Researcher: How does the starting minibinder sit on its target, a gamma-glutamylcyclotransferase AIG2-like domain-containing protein from Chloroflexota?

Target sequence: MRRRRAPREWVQHPIFVYGTLRPGQPNYGPFIGYYTVAILPALISGMTLYSLGAYPVMVESKGDSQVRGEVIILHPAAYYRVRLRLDQLEGCAPGEETGLYRRVKRQVKLINSSSEALVWCYLGNPEALAKYPHTPIPEGDWGVYLQEREISAKHD

Starting binder: MKKEPVYLLFKSKKGVTGPQFTAEFFGENKEETVEIIKKALENSGLKDVEVELFDSLEEYLRVLREQ

Predicted structure:
């Protein structure tokens, strides 16, 4: 009988988070925070960030735009469980694909360093994004975007 | 100049079953890379995790297979 689950990986990869999964954002605690071993501020290049209101979507772009996030190193005992739950949250679980995101490996640069990390991240599909009203985030930083909107609302 | 990978083996102090995870880091200065990660581990406050560092994927995989 062929097994349906993949064999255990010998190399695990951190997860790069840029939106609602970032430390201090609503999904960090429920999905990640209990299992975090380390948090490393990072930038991913060649990406454009968009707001869909309640959450952002990062898509590949041909420019040199950057998106700010964090590299999360997970506790090894929780790695597969957390990744499965994140795949389900982002609509990437096998047989449950929604088409908005896909999980990919990308290289990100650690802030204030020449160091880079190979990470899992959830990348938006441009065709799926086009189905919704969305607003560019030129700063490439979801946290800054939310803060600026709060300040602007107070000036009304 | 080609950046050199650094492989990190993370262990629980209570013993680890299954694969130790690694983060593939690339930098011109391995000591800088290691220092950044050590500072991040200190800031996390977790005390049940030990870190071993390898600068060769081959040696990292050999250690994993022996566990």
């Amino acid at each position: 009988m062929r097994r349906r689950r993949a064999p255990r990986e010998w190399v695990q990869h951190p997860i790069f988070v840029y939106g609602t999964l970032r430390p201090g954002q609503p999904n960090y605690g429920p999905f990640i925070g209990y299992y975090t071993v380390a948090i490393l501020p990072a930038l991913i290049s060649g990406m454009t960030l968009y707001s869909l209101g309640a959450y952002p979507v990062m898509v590949e772009s041909k420019g040199d735009s950057q998106v700010r996030g964090e590299v999360i190193i997970l506790h090894p005992a929780a790695y597969y469980r957390v990744r499965l739950r994140l795949d389900q949250l982002e609509g990437c679980a096998p047989g449950e694909e929604t088409g908005l995101y896909r999980r990919v490996k990308r290289q990100v640069k650690l802030i204030n360093s020449s160091s880079e990390a190979l990470v899992w991240c959830y990348l938006g599909n441009p065709e799926a994004l086009a189905k919704y009203p969305h607003t560019p985030i030129p700063e490439g930083d979801w946290g800054v975007y939310l803060q600026e909107r709060e300040i602007s609302a107070k000036h009304d | 100049m080609k950046k050199e990978p650094v492989y990190l083996l993370f262990k629980s102090k209570k013993g680890v079953t299954g694969p130790q995870f690694t983060a593939e880091f690339f930098g011109e200065n391995k000591e800088e890379t290691v220092e950044i990660i050590k500072k991040a581990l200190e800031n996390s406050g977790l005390k049940d995790v030990e870190v071993e560092l390898f600068d060769s994927l081959e040696e990292y995989l050999r250690v994993l297979r022996e566990q």

Modeller: All structures and binding outcomes here are computed, not measured. The binder's second strand pairs with the target's backbone at Glu116 and Leu118. Its first helix lies against target Val37, Leu40 and Ser115, and its second meets target Trp10. Each trial is compared with the reference, the best design so far.

Researcher: What do Leu61Ile and Leu64Tyr do in the second helix?

Modeller: Predicted affinity increases, and both enter the reference. Ile61 rests against target Trp10, which leucine only grazed. Tyr64 keeps its predecessor's Trp10 contact, extends along target Arg4 to Pro7 and hydrogen bonds to the Arg5 backbone. A hydroxyl-bearing ring plausibly suits this loop, though the edits' contributions cannot be separated.

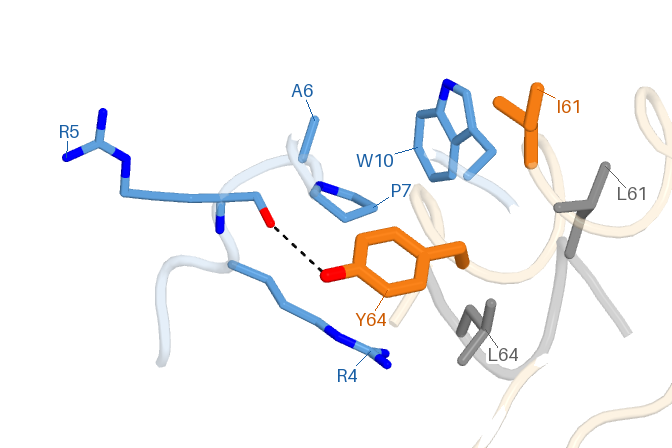
Leu61Ile and Leu64Tyr beside target Arg4 to Pro7 and Trp10, with old side chains gray, new ones orange and target residues blue. Dashes in these pictures mark polar contacts in a single prediction; the text counts only contacts that most of the models share.

Researcher: And Ile37Phe, in the first helix?

Modeller: It is predicted to be deleterious, so isoleucine stays. The ring keeps target Ile73 and adds Leu40, but binder Leu41 leaves target Val37, and binder Lys3 loses its hydrogen bond to target Ser114. The extra bulk may disturb the surrounding fit.

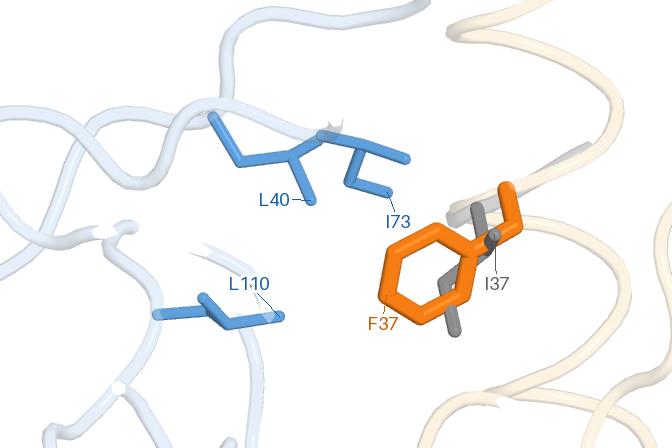
Ile37Phe with target Leu40, Ile73 and Leu110.

Researcher: What about Ile36Leu, next door?

Modeller: Predicted affinity holds level, and the reference stands. Isoleucine skims target Leu40, Leu110, Ser113 and Ser115, whereas leucine settles against Leu110. That closer hydrophobic contact apparently adds little.

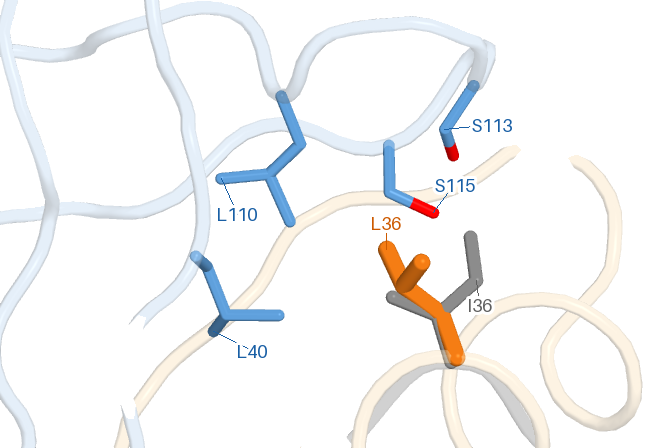
Ile36Leu with target Leu40, Leu110, Ser113 and Ser115.

Researcher: How does Thr22Ile fare in the second strand?

Modeller: It is predicted to be beneficial and is carried forward. Threonine only brushes target Trp10 to Gln12, while Ile22 forms a backbone hydrogen bond with Gln12. Binder Val49 also gains target His75, though some contacts with target Arg4 and Trp10 go. Since the new bond uses the main chain, isoleucine may help by positioning the strand.

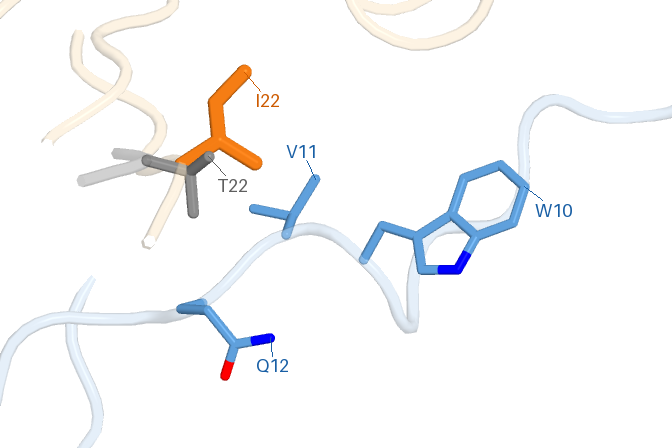
Thr22Ile with target Trp10, Val11 and Gln12.

Researcher: And Pro19Leu, in the loop before that strand?

Modeller: Predicted affinity decreases, so proline remains. It nestles against target Pro76 and Ala77, whereas leucine hardly reaches His75 and Pro76, and nearby binder Phe21 loses contacts too. Proline's rigid ring may hold the loop in a useful shape.

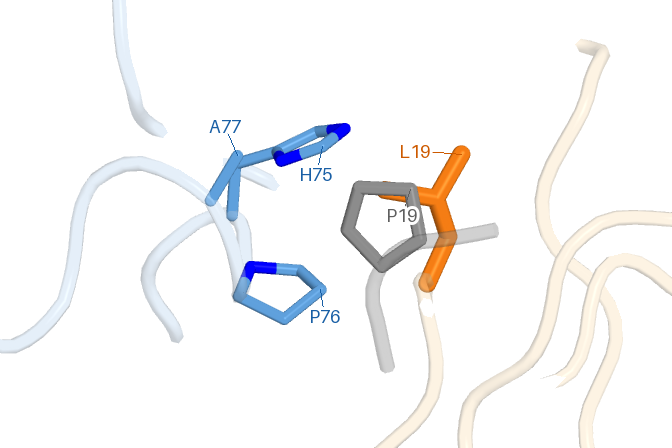
Pro19Leu with target His75, Pro76 and Ala77.

Researcher: What follows from Glu24Ile in the second strand, with Arg62Lys, Val63Ala and Arg65Glu in the second helix?

Modeller: Together they increase predicted affinity, and all join the reference. Position 24 trades a salt bridge with target Arg8 for packing against Val11 and Leu118, keeping its backbone bond to Leu118. Positions 62 and 63 have no lasting target contact either way, and 65 gives up target Trp10. Isoleucine seems suited to its hydrophobic neighbours, but no trial isolates it.

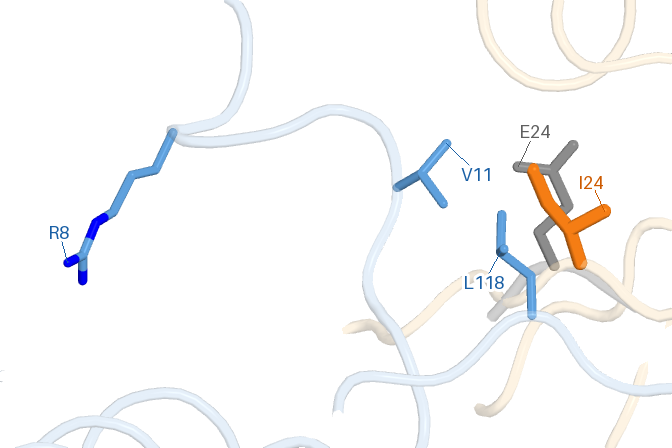
Glu24Ile with target Arg8, Val11 and Leu118.

Researcher: What about Lys3Asn near the N-terminus, combined with Ile22Met, Ala23Leu and Ile36Asn?

Modeller: Predicted affinity decreases sharply, and the set is dropped. Asn3 loses lysine's salt bridge to target Glu116 and hydrogen bond to Ser114. In the strand, Met22 adds target Val11 and Leu23 adds target Ile73, while position 36 stays peripheral. Binder Ile37 and Leu41 lose their hydrophobic contacts, so both lost charge and a displaced helix could contribute.

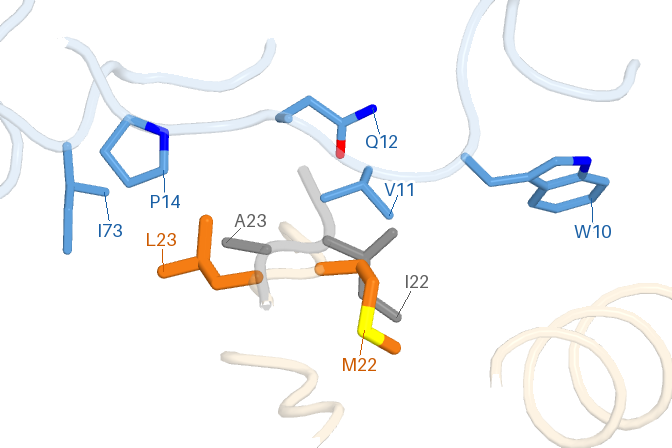
Ile22Met and Ala23Leu with target Val11, Gln12, Pro14 and Ile73.

Researcher: How does Leu41Phe do in the first helix?

Modeller: The prediction is neutral, and leucine stays. Either side chain meets target Val37. Binder Phe10 and Phe21 gain contacts while binder Ile37 loses its own, changes that may offset each other.

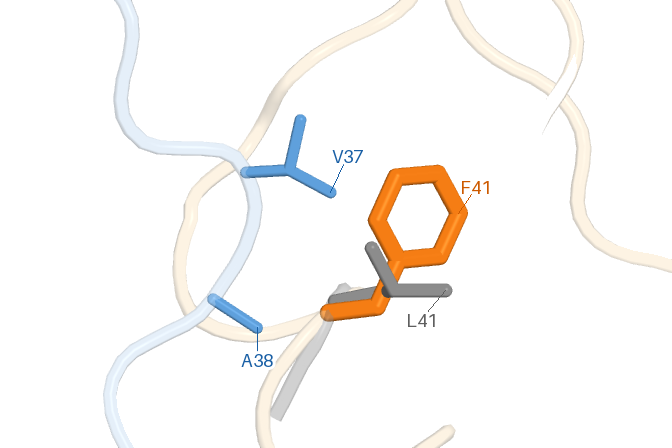
Leu41Phe with target Val37 and Ala38.

Researcher: And Phe21Val and Gly27Met in the second strand, with Ile37Met and the loop edit Leu46Ala?

Modeller: They are predicted to be strongly deleterious, and none is kept. Position 21 exchanges packing against target Gln12 and Pro76 for a Val11 contact and a backbone bond to Gln12. Ala46 largely loses target Val37, and binder Pro19 and Ala40 lose contacts, while 27 and 37 keep their neighbours. Reduced hydrophobic coverage may be responsible, but no single edit can be blamed.

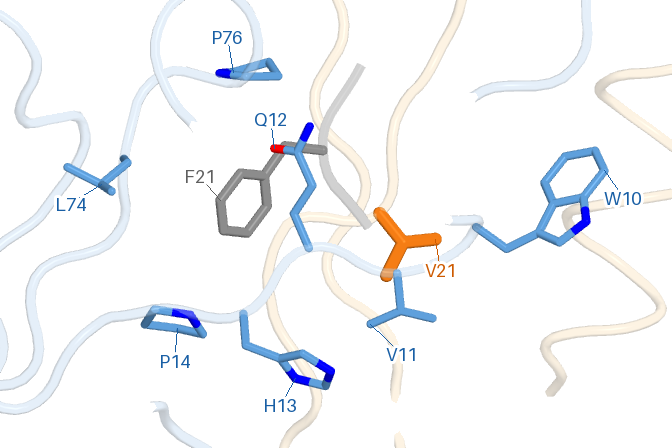
Phe21Val with target Trp10 to Pro14, Leu74 and Pro76.

Researcher: What does Leu46Gln do alone?

Modeller: It leaves predicted affinity about the same and is not adopted. Glutamine still lies against target Val37, although binder Ser44 stops packing there and binder Asp48 loses its bond to target His75. A polar side chain of similar reach seems acceptable.

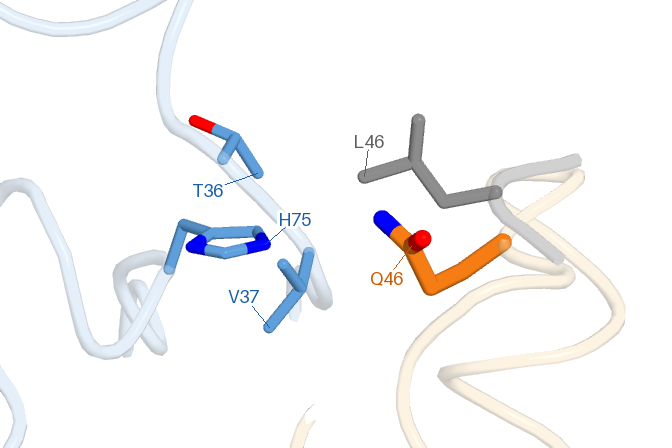
Leu46Gln with target Thr36, Val37 and His75.

Researcher: What about Ile22Val, Thr33His, Val49His and Ile61Val, spread over strand, helices and loop?

Modeller: A large decrease in predicted affinity rules them out. In the reference, these positions respectively bond to target Gln12 and Ser115 and touch target His75 and Trp10. The variant has no reliably modelled placement, so its contacts cannot explain the loss.

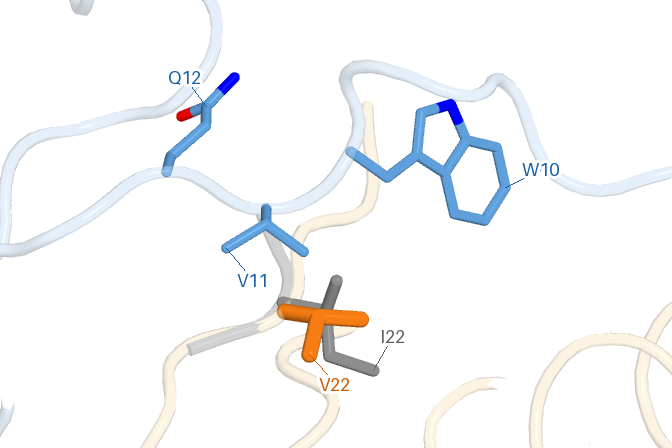
Ile22Val with target Trp10, Val11 and Gln12.

Researcher: And Phe25Val in the second strand, paired with Ile37Phe?

Modeller: Predicted affinity decreases greatly, leaving the reference unchanged. Val25 retains target Ala117 but loses the ring's contact with Glu116. Phe37 adds target Leu110 to Leu40 and Ile73. Ile37Phe was already unfavorable on an earlier reference, and shrinking position 25 may compound that.

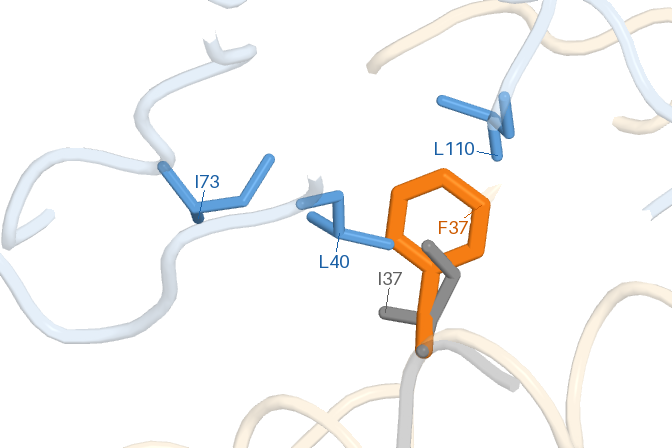
Ile37Phe with target Leu40, Ile73 and Leu110.

Researcher: How does Ala23Met fare in the second strand?

Modeller: It is predicted to be neutral, so alanine stays. Methionine keeps target Pro14 and extends to Gln12 and Ile73. There seems to be room for a longer, flexible side chain, but little reward for filling it.

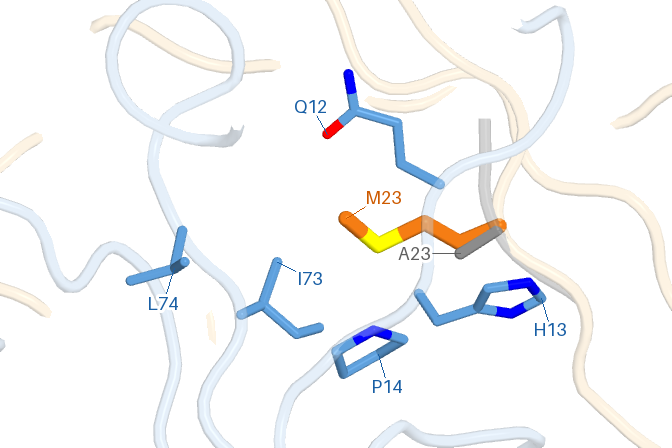
Ala23Met with target Gln12, Pro14 and Ile73.

Researcher: What about Gln67Leu, at the C-terminus?

Modeller: Predicted affinity hardly moves, and glutamine is retained. A hydrogen bond to target Arg4 gives way to packing against it. Arginine has both a charged tip and a hydrocarbon stem, which may let either partner serve.

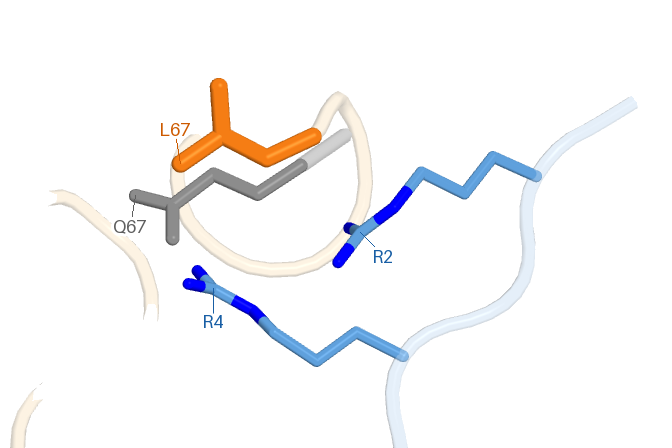
Gln67Leu with target Arg2 and Arg4.

Researcher: And Ile37Ala with Leu41Phe?

Modeller: The pair is predicted to be highly deleterious and is discarded. Alanine no longer reaches target Leu40 or Ile73, while Phe41 keeps target Val37. Because Leu41Phe alone was neutral, the loss points to Ile37Ala, at least in this pairing. Ile37 also lost those contacts in that neutral trial, so its bulk may additionally support the binder's own fold.

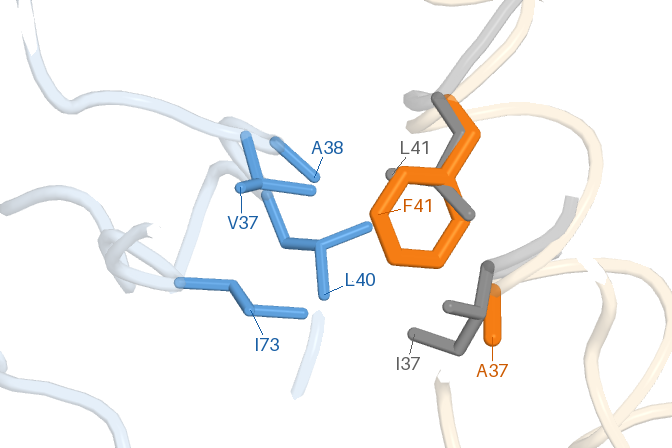
Ile37Ala and Leu41Phe with target Val37, Ala38, Leu40 and Ile73.

Researcher: What happens with Ile22Thr, restoring the starting residue?

Modeller: Predicted affinity decreases, so Ile22 stays. Threonine now keeps the backbone bond to target Gln12 and adds a hydrogen bond to the Trp10 backbone, but contacts elsewhere with target Val37, Ile73 and His75 are lost. The Gln12 bond alone therefore cannot explain isoleucine's advantage, which may lie in how the whole binder sits.

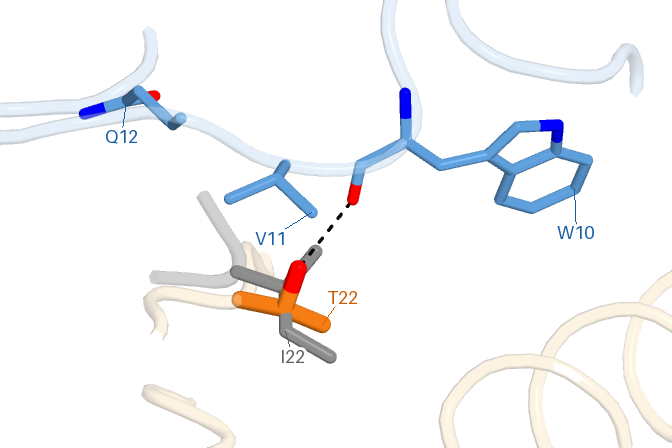
Ile22Thr with target Trp10, Val11 and Gln12.

Researcher: What does Phe21Ala do?

Modeller: It is neutral in the prediction and is not carried forward. The ring's packing against target Gln12 and Pro76 is replaced by a backbone bond to Gln12, and the binder shifts. Its Tyr7 gains target Val11 and its Ala23 pairs with target Leu118, while its Lys3 loses its polar bonds. The new arrangement may compensate for the missing ring.

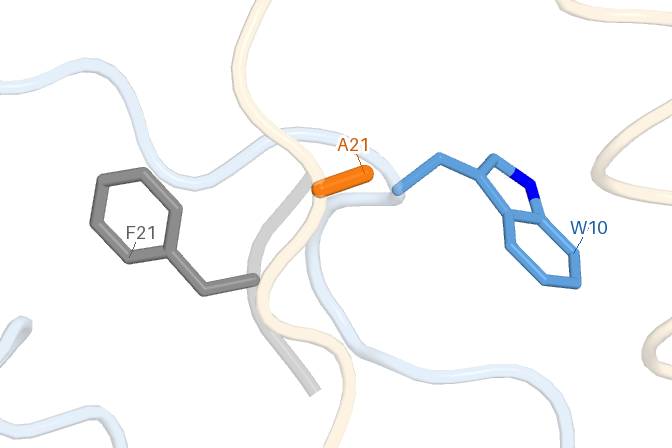
Phe21Ala near target Trp10, with the old binder laid onto the new pose.

Researcher: How do Ala23Met and Ile36Leu behave together?

Modeller: Predicted affinity is essentially unchanged, as with each alone, and the reference stands. Met23 again adds target Gln12 and Ile73, and Leu36 turns a glancing approach into packing against target Leu40 and Leu110. More contact again brings no evident benefit.

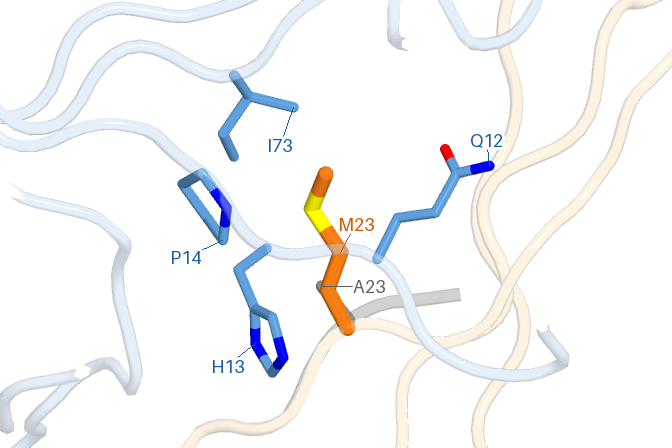
Ala23Met with target Gln12, His13, Pro14 and Ile73.

Researcher: And Lys11Arg in the first strand, with Tyr64Arg?

Modeller: That combination is predicted to be deleterious and is set aside. Position 11 only grazes target Pro76 either way. Arg64 keeps target Trp10 but loses Arg4, Pro7 and the Arg5 backbone bond, and binder Gln67 loses its bond to target Arg4. A positive charge may suit this arginine-rich loop poorly, though Tyr64Arg is not tested alone.

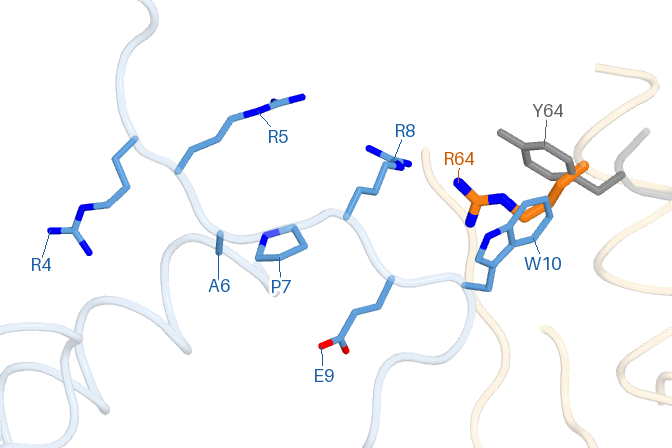
Tyr64Arg with target Arg4 to Trp10.

Researcher: Which design is best overall?

Modeller: The one carrying Thr22Ile, Glu24Ile, Leu61Ile, Arg62Lys, Val63Ala, Leu64Tyr and Arg65Glu. Its predicted affinity is far above the starting design's, and its interface is modelled with confidence.

Final binder: MKKEPVYLLFKSKKGVTGPQFIAIFFGENKEETVEIIKKALENSGLKDVEVELFDSLEEYIKAYEEQ

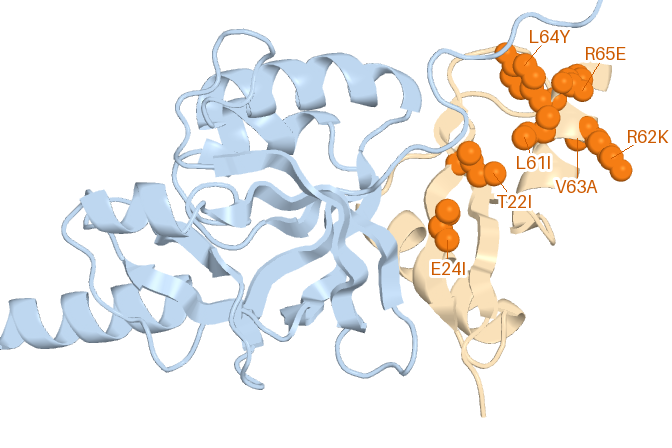
The final complex, with the target pale blue, the binder pale orange and side chains that differ from the start as orange spheres.

Researcher: What does this target want from a binder?

Modeller: The predictions favor a strand whose backbone pairs with target Gln12, Leu118 and Glu116 through binder Ile22, Ile24 and Phe26. Isoleucine over threonine at 22 is the clearest single preference. Grouped edits also support a hydrophobic residue at 24, a large ring at 25, and Ile61 and Tyr64 against target Trp10 and its loop.

They also favor keeping a medium-sized aliphatic residue at binder position 37, facing target Leu40 and Ile73, proline at 19 against target Pro76, and possibly lysine at 3 beside target Glu116. Binder positions 21, 23, 36, 41, 46 and 67 each tolerate a substitution without predicted gain. The changes to avoid are phenylalanine or alanine at 37, leucine at 19, threonine at 22 and, less certainly, valine at 25 or arginine at 64.